# Reading the interface of a minibinder and a DNA-binding protein

The target, a DNA-binding protein from Micrococcaceae: MANIAEVLGRLTPEEVDELRGLGPQGHLPRHLVDALDRAAGGAGSGRGYYVANGNVNATGGPLLVLRSDVARWLAGA

The starting minibinder, 94 residues long: SLLRETLIPSFRINVAVFLDAPVSKVSEKEVEKKLGDDYSLESIRKLFHEVLGKAGKSADDADLALSNFKESLIIKSANKPELKALVDAYLKNN

A model of the two together, with the target as the first chain:
């Protein structure tokens, strides 16, 4: 994960506050997945900043959370 | 086993993320068939490269998928002490 600070710096303050409020186990809503993708360079580019938590939602899709290093960075920032 | 029952879904989920697809698109039976009795991290790595490569994803994507697979195991097991011990040993010994 090069450039956590650089990528998270491209998020709006509101997006950062939402991520910080979710914490390390909070499920990422689609708009925050999209924001991470955008900040990281486009669709799918955020896969280095979010990760499946090993569970699926009711429709069989992956449940996504922040990677632990990203969540730690947010908590310390 | 408890570990195997965790490894296969975590593999399928992480492939599904990289394919932008539902987990149901990643056949449990085919994963089990391809791995056989060898659930080592090296076998899992090779299978990520095979499956994602066939779907046109790069070797770098497959390496990231493996990294995310390891992270997913840590996350899933964090609040389940028996599973956490198995996952920690699995990741340490592979």
């Amino acid at each position: 994960m090069a450039n956590i600070a650089e990528v998270l710096g491209r998020l709006t303050p509101e997006e950062v506050d939402e991520l910080r409020g979710l914490g390390p186990q909070g499920h990422l809503p689609r708009h925050l997945v999209d924001a991470l993708d955008r900040a990281a360079g486009g669709a799918g580019s955020g896969r280095g900043y979010y990760v499946a938590n090993g569970n699926v939602n009711a429709t069989g899709g992956p449940l996504l959370v922040l990677r632990s290093d990203v969540a730690r960075w947010l908590a310390g920032a | 086993s408890l570990l195997r029952e965790t490894l296969i879904p975590s593999f399928r989920i992480n492939v599904a993320v990289f394919l932008d697809a539902p987990v149901s698109k990643v056949s449990e039976k085919e994963v089990e068939k391809k791995l056989g009795d060898d659930y080592s991290l090296e076998s899992i790595r090779k299978l990520f490269h095979e499956v994602l490569g066939k779907a046109g994803k790069s070797a770098d994507d497959a390496d990231l998928a493996l990294s995310n697979f390891k992270e997913s195991l840590i996350i899933k097991s964090a609040n389940k002490p028996e599973l956490k011990a198995l996952v920690d040993a699995y990741l340490k010994n592979n």

The site runs from target R47 and G48 along the Y50–A52 strand, through a glycine-rich loop spanning N53 to P62, and on to R67 and S68. The binder meets it mainly with helix 1, the loop that follows, and helix 4. Every structure here is modeled and every effect on binding is predicted, not measured. Each candidate is compared with the incumbent, the best design so far.

## 1. I75V

Would I75V count as an affinity-maturing change? No, it erodes predicted affinity. On binder helix 4, valine still rests against target N53, but binder K76 loses its hydrogen bond to the target G54 backbone and binder I13 leaves target V56. The shorter side chain may alter how the binder sits against this loop.

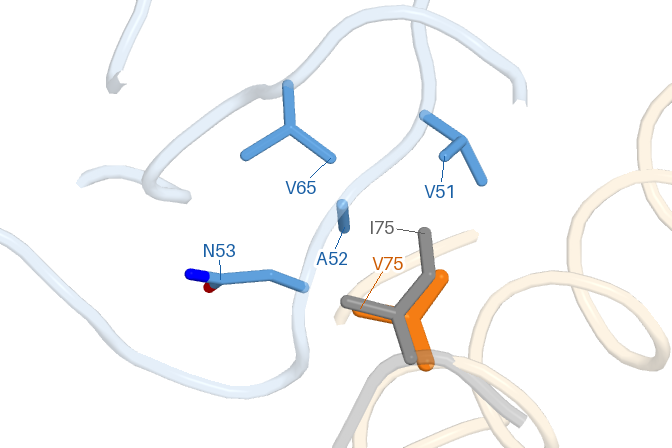
I75V, with the old side chain in gray, the new one in orange, and target V51, A52, N53 and V65 in blue. In every panel, a dashed line is a polar contact in that particular model; the text counts only contacts that most of the models share.

## 2. D20G, E71D and I75V

Does the candidate with D20G, E71D and I75V lose affinity? No, predicted affinity is preserved, and the starting design remains the incumbent. Glycine in the binder loop gives up a salt bridge to target R47, aspartate on helix 4 keeps the hydrogen bonds to target S68, and valine still meets target N53. Since I75V alone is harmful, the other substitutions appear to compensate between them.

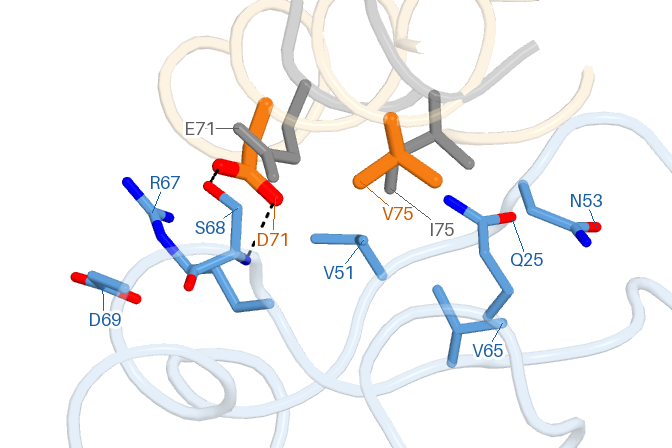
E71D and I75V with target V51, N53, R67 and S68.

## 3. A21L, E71Q and I75P

Do A21L, E71Q and I75P leave binding intact? No, they severely impair predicted binding. The candidate cannot be placed reliably. In the incumbent, A21 grazes target P62, E71 hydrogen-bonds to target S68, and I75 leans on target N53. Proline could distort helix 4, but its effect is not isolated.

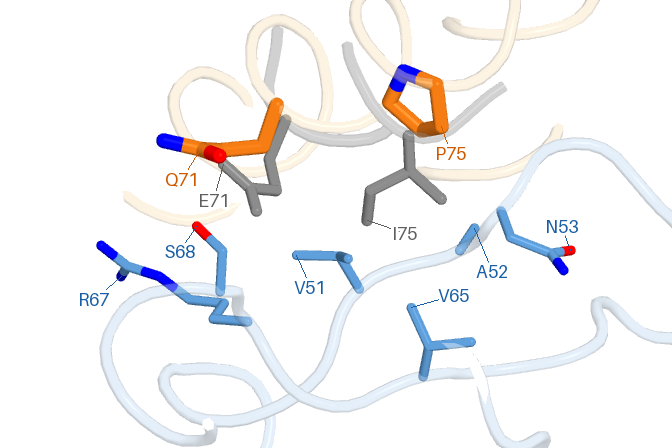
E71Q and I75P with target V51, N53 and S68.

## 4. K25P

Would K25P mature affinity? Yes, predicted affinity rises, and this candidate becomes the incumbent. Neither lysine nor proline at this binder loop position holds a contact with the target. Elsewhere, binder I13 trades target G54 and N55 for G61, while binder V23 moves from target V56 to G60. Proline restricts the backbone, so it may help by shaping the binder loop.

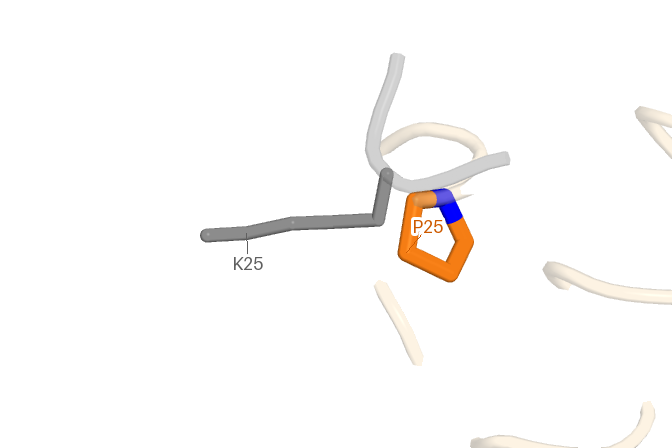
K25P, with no target residue near enough to draw.

## 5. I74K

Does the I74K candidate lose affinity? No, computed affinity is preserved, though the substitution is not kept. Position 74 lies on binder helix 4, but neither side chain engages the target, which probably explains why a charge is tolerated.

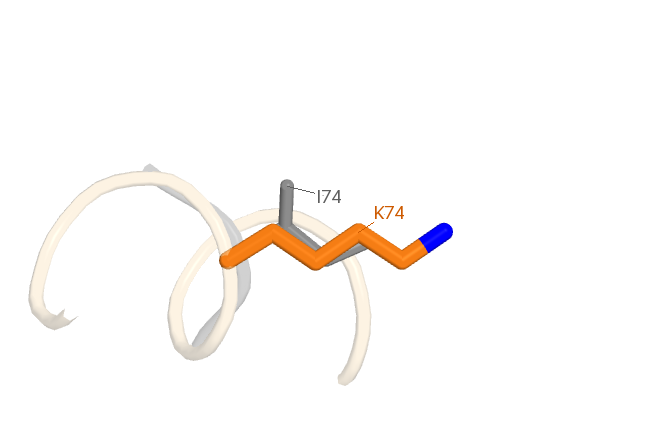
I74K, with no target residue within drawing range.

## 6. D20G, E71D and A85K

Do D20G, E71D and A85K leave binding intact? Yes, they improve predicted binding, and all three carry forward. Binder G20 gives up the salt bridge to target R47. Binder D71 leaves target V51 but nestles against S68, still hydrogen-bonding to its backbone and side chain. On binder helix 5, position 85 makes no lasting contact before or after, while binder I75 gains contact with target V65. The shorter carboxylate may suit the S68 site, but no single substitution can take the credit.

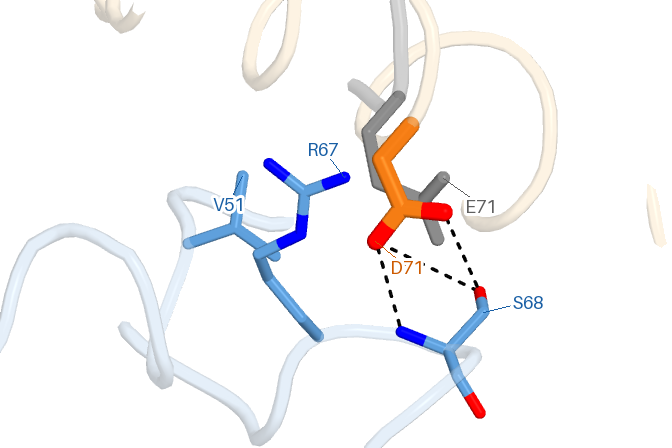
E71D with target V51, R67 and S68.

## 7. P9N

Would P9N be an affinity-maturing change? No, predicted affinity stays flat, and proline stays. On binder helix 1, P9 only brushes target G54, and asparagine finds no regular partner. Binder I13 regains target N55 without evident benefit.

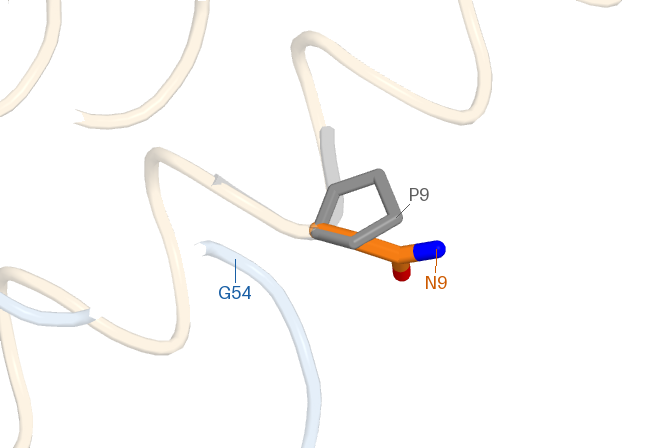
P9N with target G54.

## 8. D71G

Does the D71G candidate lose affinity? Yes, predicted affinity falls steeply, and no dependable bound arrangement emerges. Glycine removes the binder carboxylate that hydrogen-bonds to target S68, and it also tends to destabilize helices. The loss of that polar anchor, a looser helix 4, or both could be responsible.

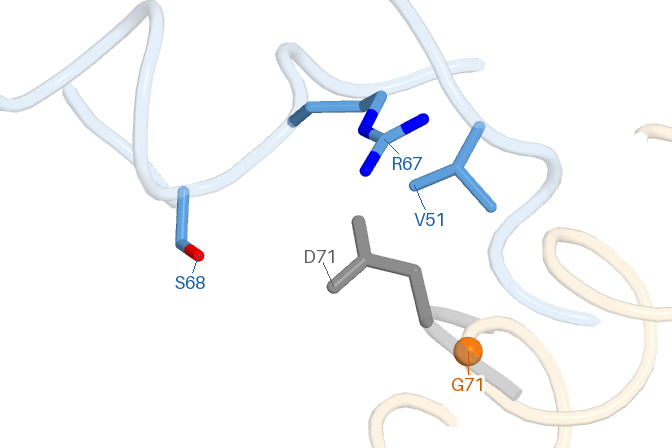
D71G with target V51, R67 and S68.

## 9. I13H, L64Q and K76L

Do I13H, L64Q and K76L leave binding intact? No, modeled binding is badly impaired, and the new contacts are uncertain. In the incumbent, I13 lies against target A52, G61 and P62, L64 against target R47 and G48, and K76 hydrogen-bonds to the target G54 backbone. The substitutions make hydrophobic positions polar and remove a hydrogen-bond donor, any of which might matter.

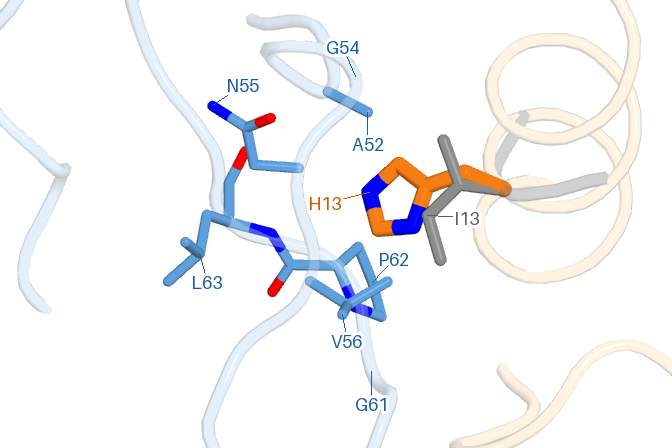
I13H, laid onto the earlier design's pose, with target A52, G61 and P62.

## 10. V17N

Would V17N mature affinity? No, it sharply erodes predicted affinity. This position on binder helix 1 keeps its backbone hydrogen bond to target R47 but loses its packing against target P62. Binder I75 also leaves target N53, and binder K76 loses its hydrogen bond to target G54. A short polar amide is probably a poor partner for the proline ring.

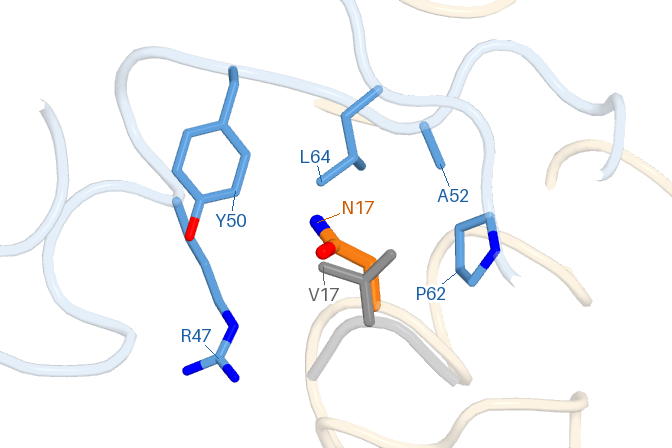
V17N with target R47, P62 and L64.

## 11. S67D

Does the S67D candidate lose affinity? No, predicted affinity holds, and the incumbent stands. Serine on binder helix 4 hydrogen-bonds to target R67, whereas aspartate only skims it. The hydrogen bond seems dispensable, and placing opposite charges near each other does not guarantee a salt bridge.

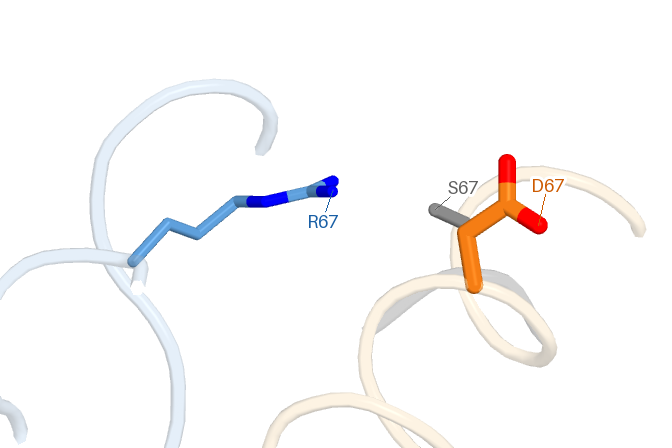
S67D with target R67.

## 12. V17F, D71T and A78V

Do V17F, D71T and A78V leave binding intact? No, predicted binding is much weaker, and the binder has no trustworthy placement. Phenylalanine adds bulk where valine meets target P62, threonine replaces the carboxylate at target S68, and valine replaces an alanine that hardly reaches target Q25. Crowding and lost hydrogen bonds are both plausible, but cannot be separated.

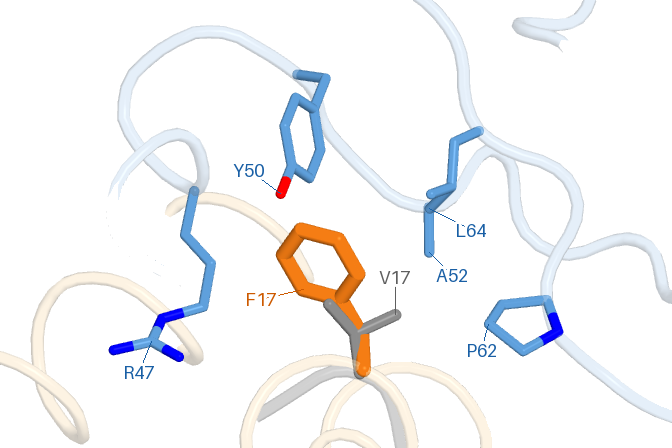
V17F with target R47, Y50, P62 and L64.

## 13. V17E

Would V17E count as affinity maturation? No, it erodes computed affinity. Glutamate keeps the backbone hydrogen bond to target R47 and the contact with target P62, and it adds a salt bridge to R47 and packing against target L64. These gains do not explain the decline. One possibility is that partly burying a charge costs more than the salt bridge repays.

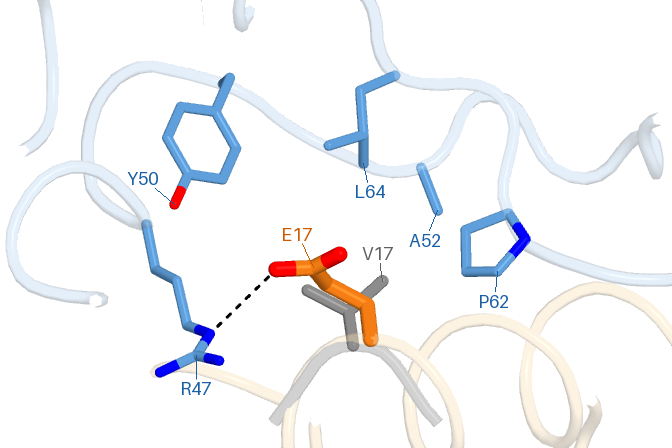
V17E with target R47, P62 and L64.

## 14. F18E, L64F and D71N

Does the candidate with F18E, L64F and D71N lose affinity? Yes, the predicted loss is large, and its position on the target is unresolved. Binder F18 and L64 both lie against target R47 in the incumbent, and here one becomes charged and the other bulkier. D71N removes the charge facing target S68. Any of these changes could contribute.

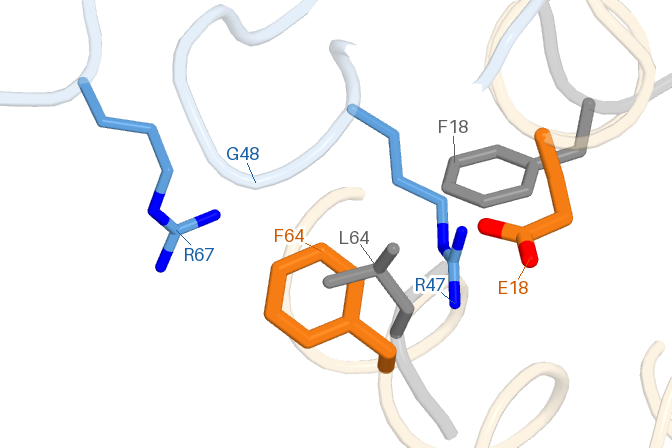
L64F and F18E with target R47, G48 and R67.

## 15. S10I

Does S10I leave binding intact? Yes, and it improves predicted binding, making this candidate the incumbent. Serine on binder helix 1 scarcely reaches target G54, while isoleucine settles against it. Binder K76 moves its hydrogen bond from the target G54 backbone to N55. Glycine leaves its backbone accessible, and the larger hydrophobic side chain probably covers that surface better.

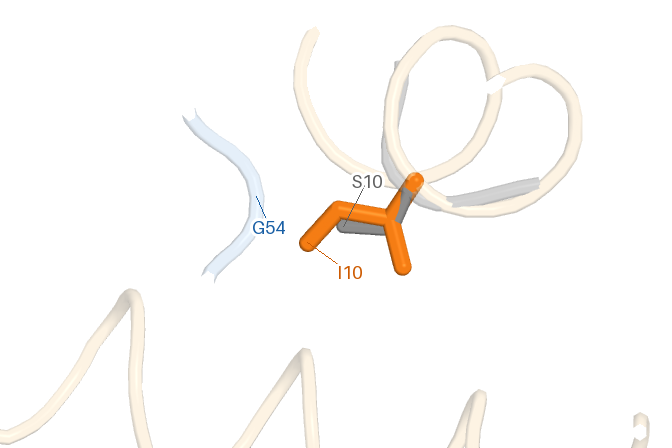
S10I with target G54.

## 16. S72V

Would S72V mature affinity? No, predicted affinity drops heavily. Serine on binder helix 4 hydrogen-bonds to the target A52 backbone, while valine instead presses against target V51 and N53. Binder I10 and I13 also lose contact with target G54 and G61, respectively. This spot appears to need a small hydroxyl-bearing residue more than added hydrophobic surface.

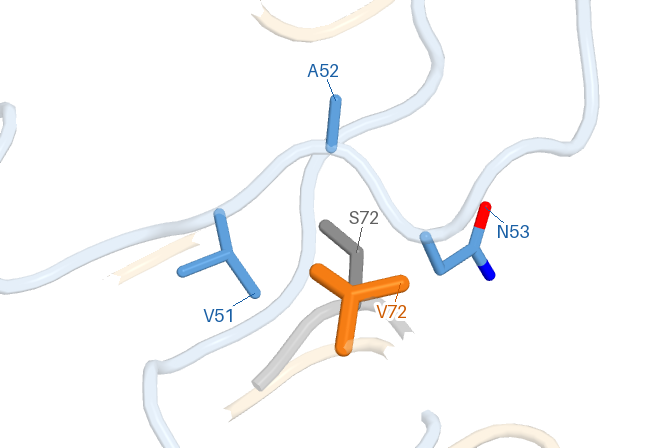
S72V with target V51, A52 and N53.

## 17. I13Y

Does the I13Y candidate lose affinity? No, modeled affinity is preserved, and isoleucine stays. Tyrosine on binder helix 1 keeps target P62 and trades G61 for G54 and V56. Binder N14 gains a hydrogen bond to the target A52 backbone, but binder I10 leaves target G54 and binder V17 loses its bond to target R47. The gains and losses seem to cancel.

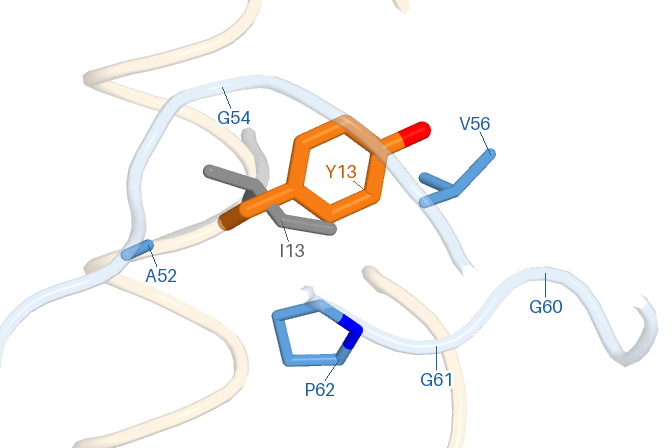
I13Y with target G54, V56, G61 and P62.

## The resulting design

The best design carries S10I, D20G, K25P, E71D and A85K. It is predicted to bind far better than the starting design, and its interface is modeled with confidence.

Its sequence: SLLRETLIPIFRINVAVFLGAPVSPVSEKEVEKKLGDDYSLESIRKLFHEVLGKAGKSADDADLALSNFKDSLIIKSANKPELKKLVDAYLKNN

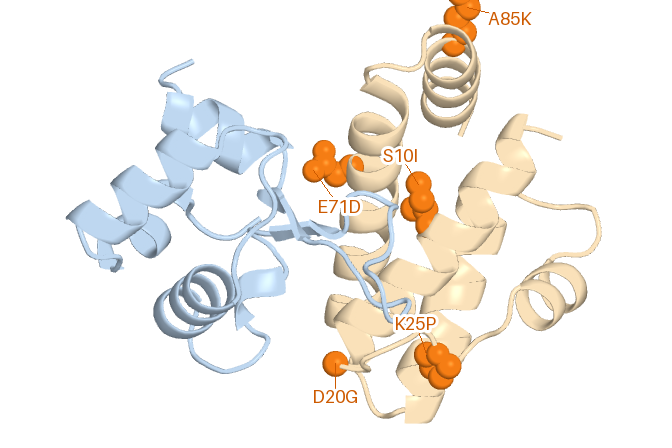
The whole final complex, with the target in pale blue, the binder in pale orange, and side chains that differ from the start as orange spheres.

## What does this target want from a binder?

On binder helix 4, the predictions favor compact polar anchors: a carboxylate at 71 for target S68, aspartate in the best design, and serine at 72 for the target A52 backbone. Isoleucine is preferred to valine at 75, against target N53. Binder N68 hydrogen-bonds to target R47, Y50 and R67, binder F18 and L64 cover target R47, and binder K76 reaches target G54 and N55, though none of these four is tested alone.

On binder helix 1, the predictions favor hydrophobic cover for the target's glycine-rich loop: isoleucine at 10, isoleucine or tyrosine at 13, and valine at 17. Proline at binder position 25 helps, apparently indirectly. Binder positions 9, 67 and 74 tolerate the substitutions tried, and the best design does without the salt bridge from position 20.

The predictions argue against asparagine or glutamate at binder position 17, glycine at 71 and valine at 72. Extra contacts alone are a poor guide, since V17E and S72V both add some and still lower predicted affinity.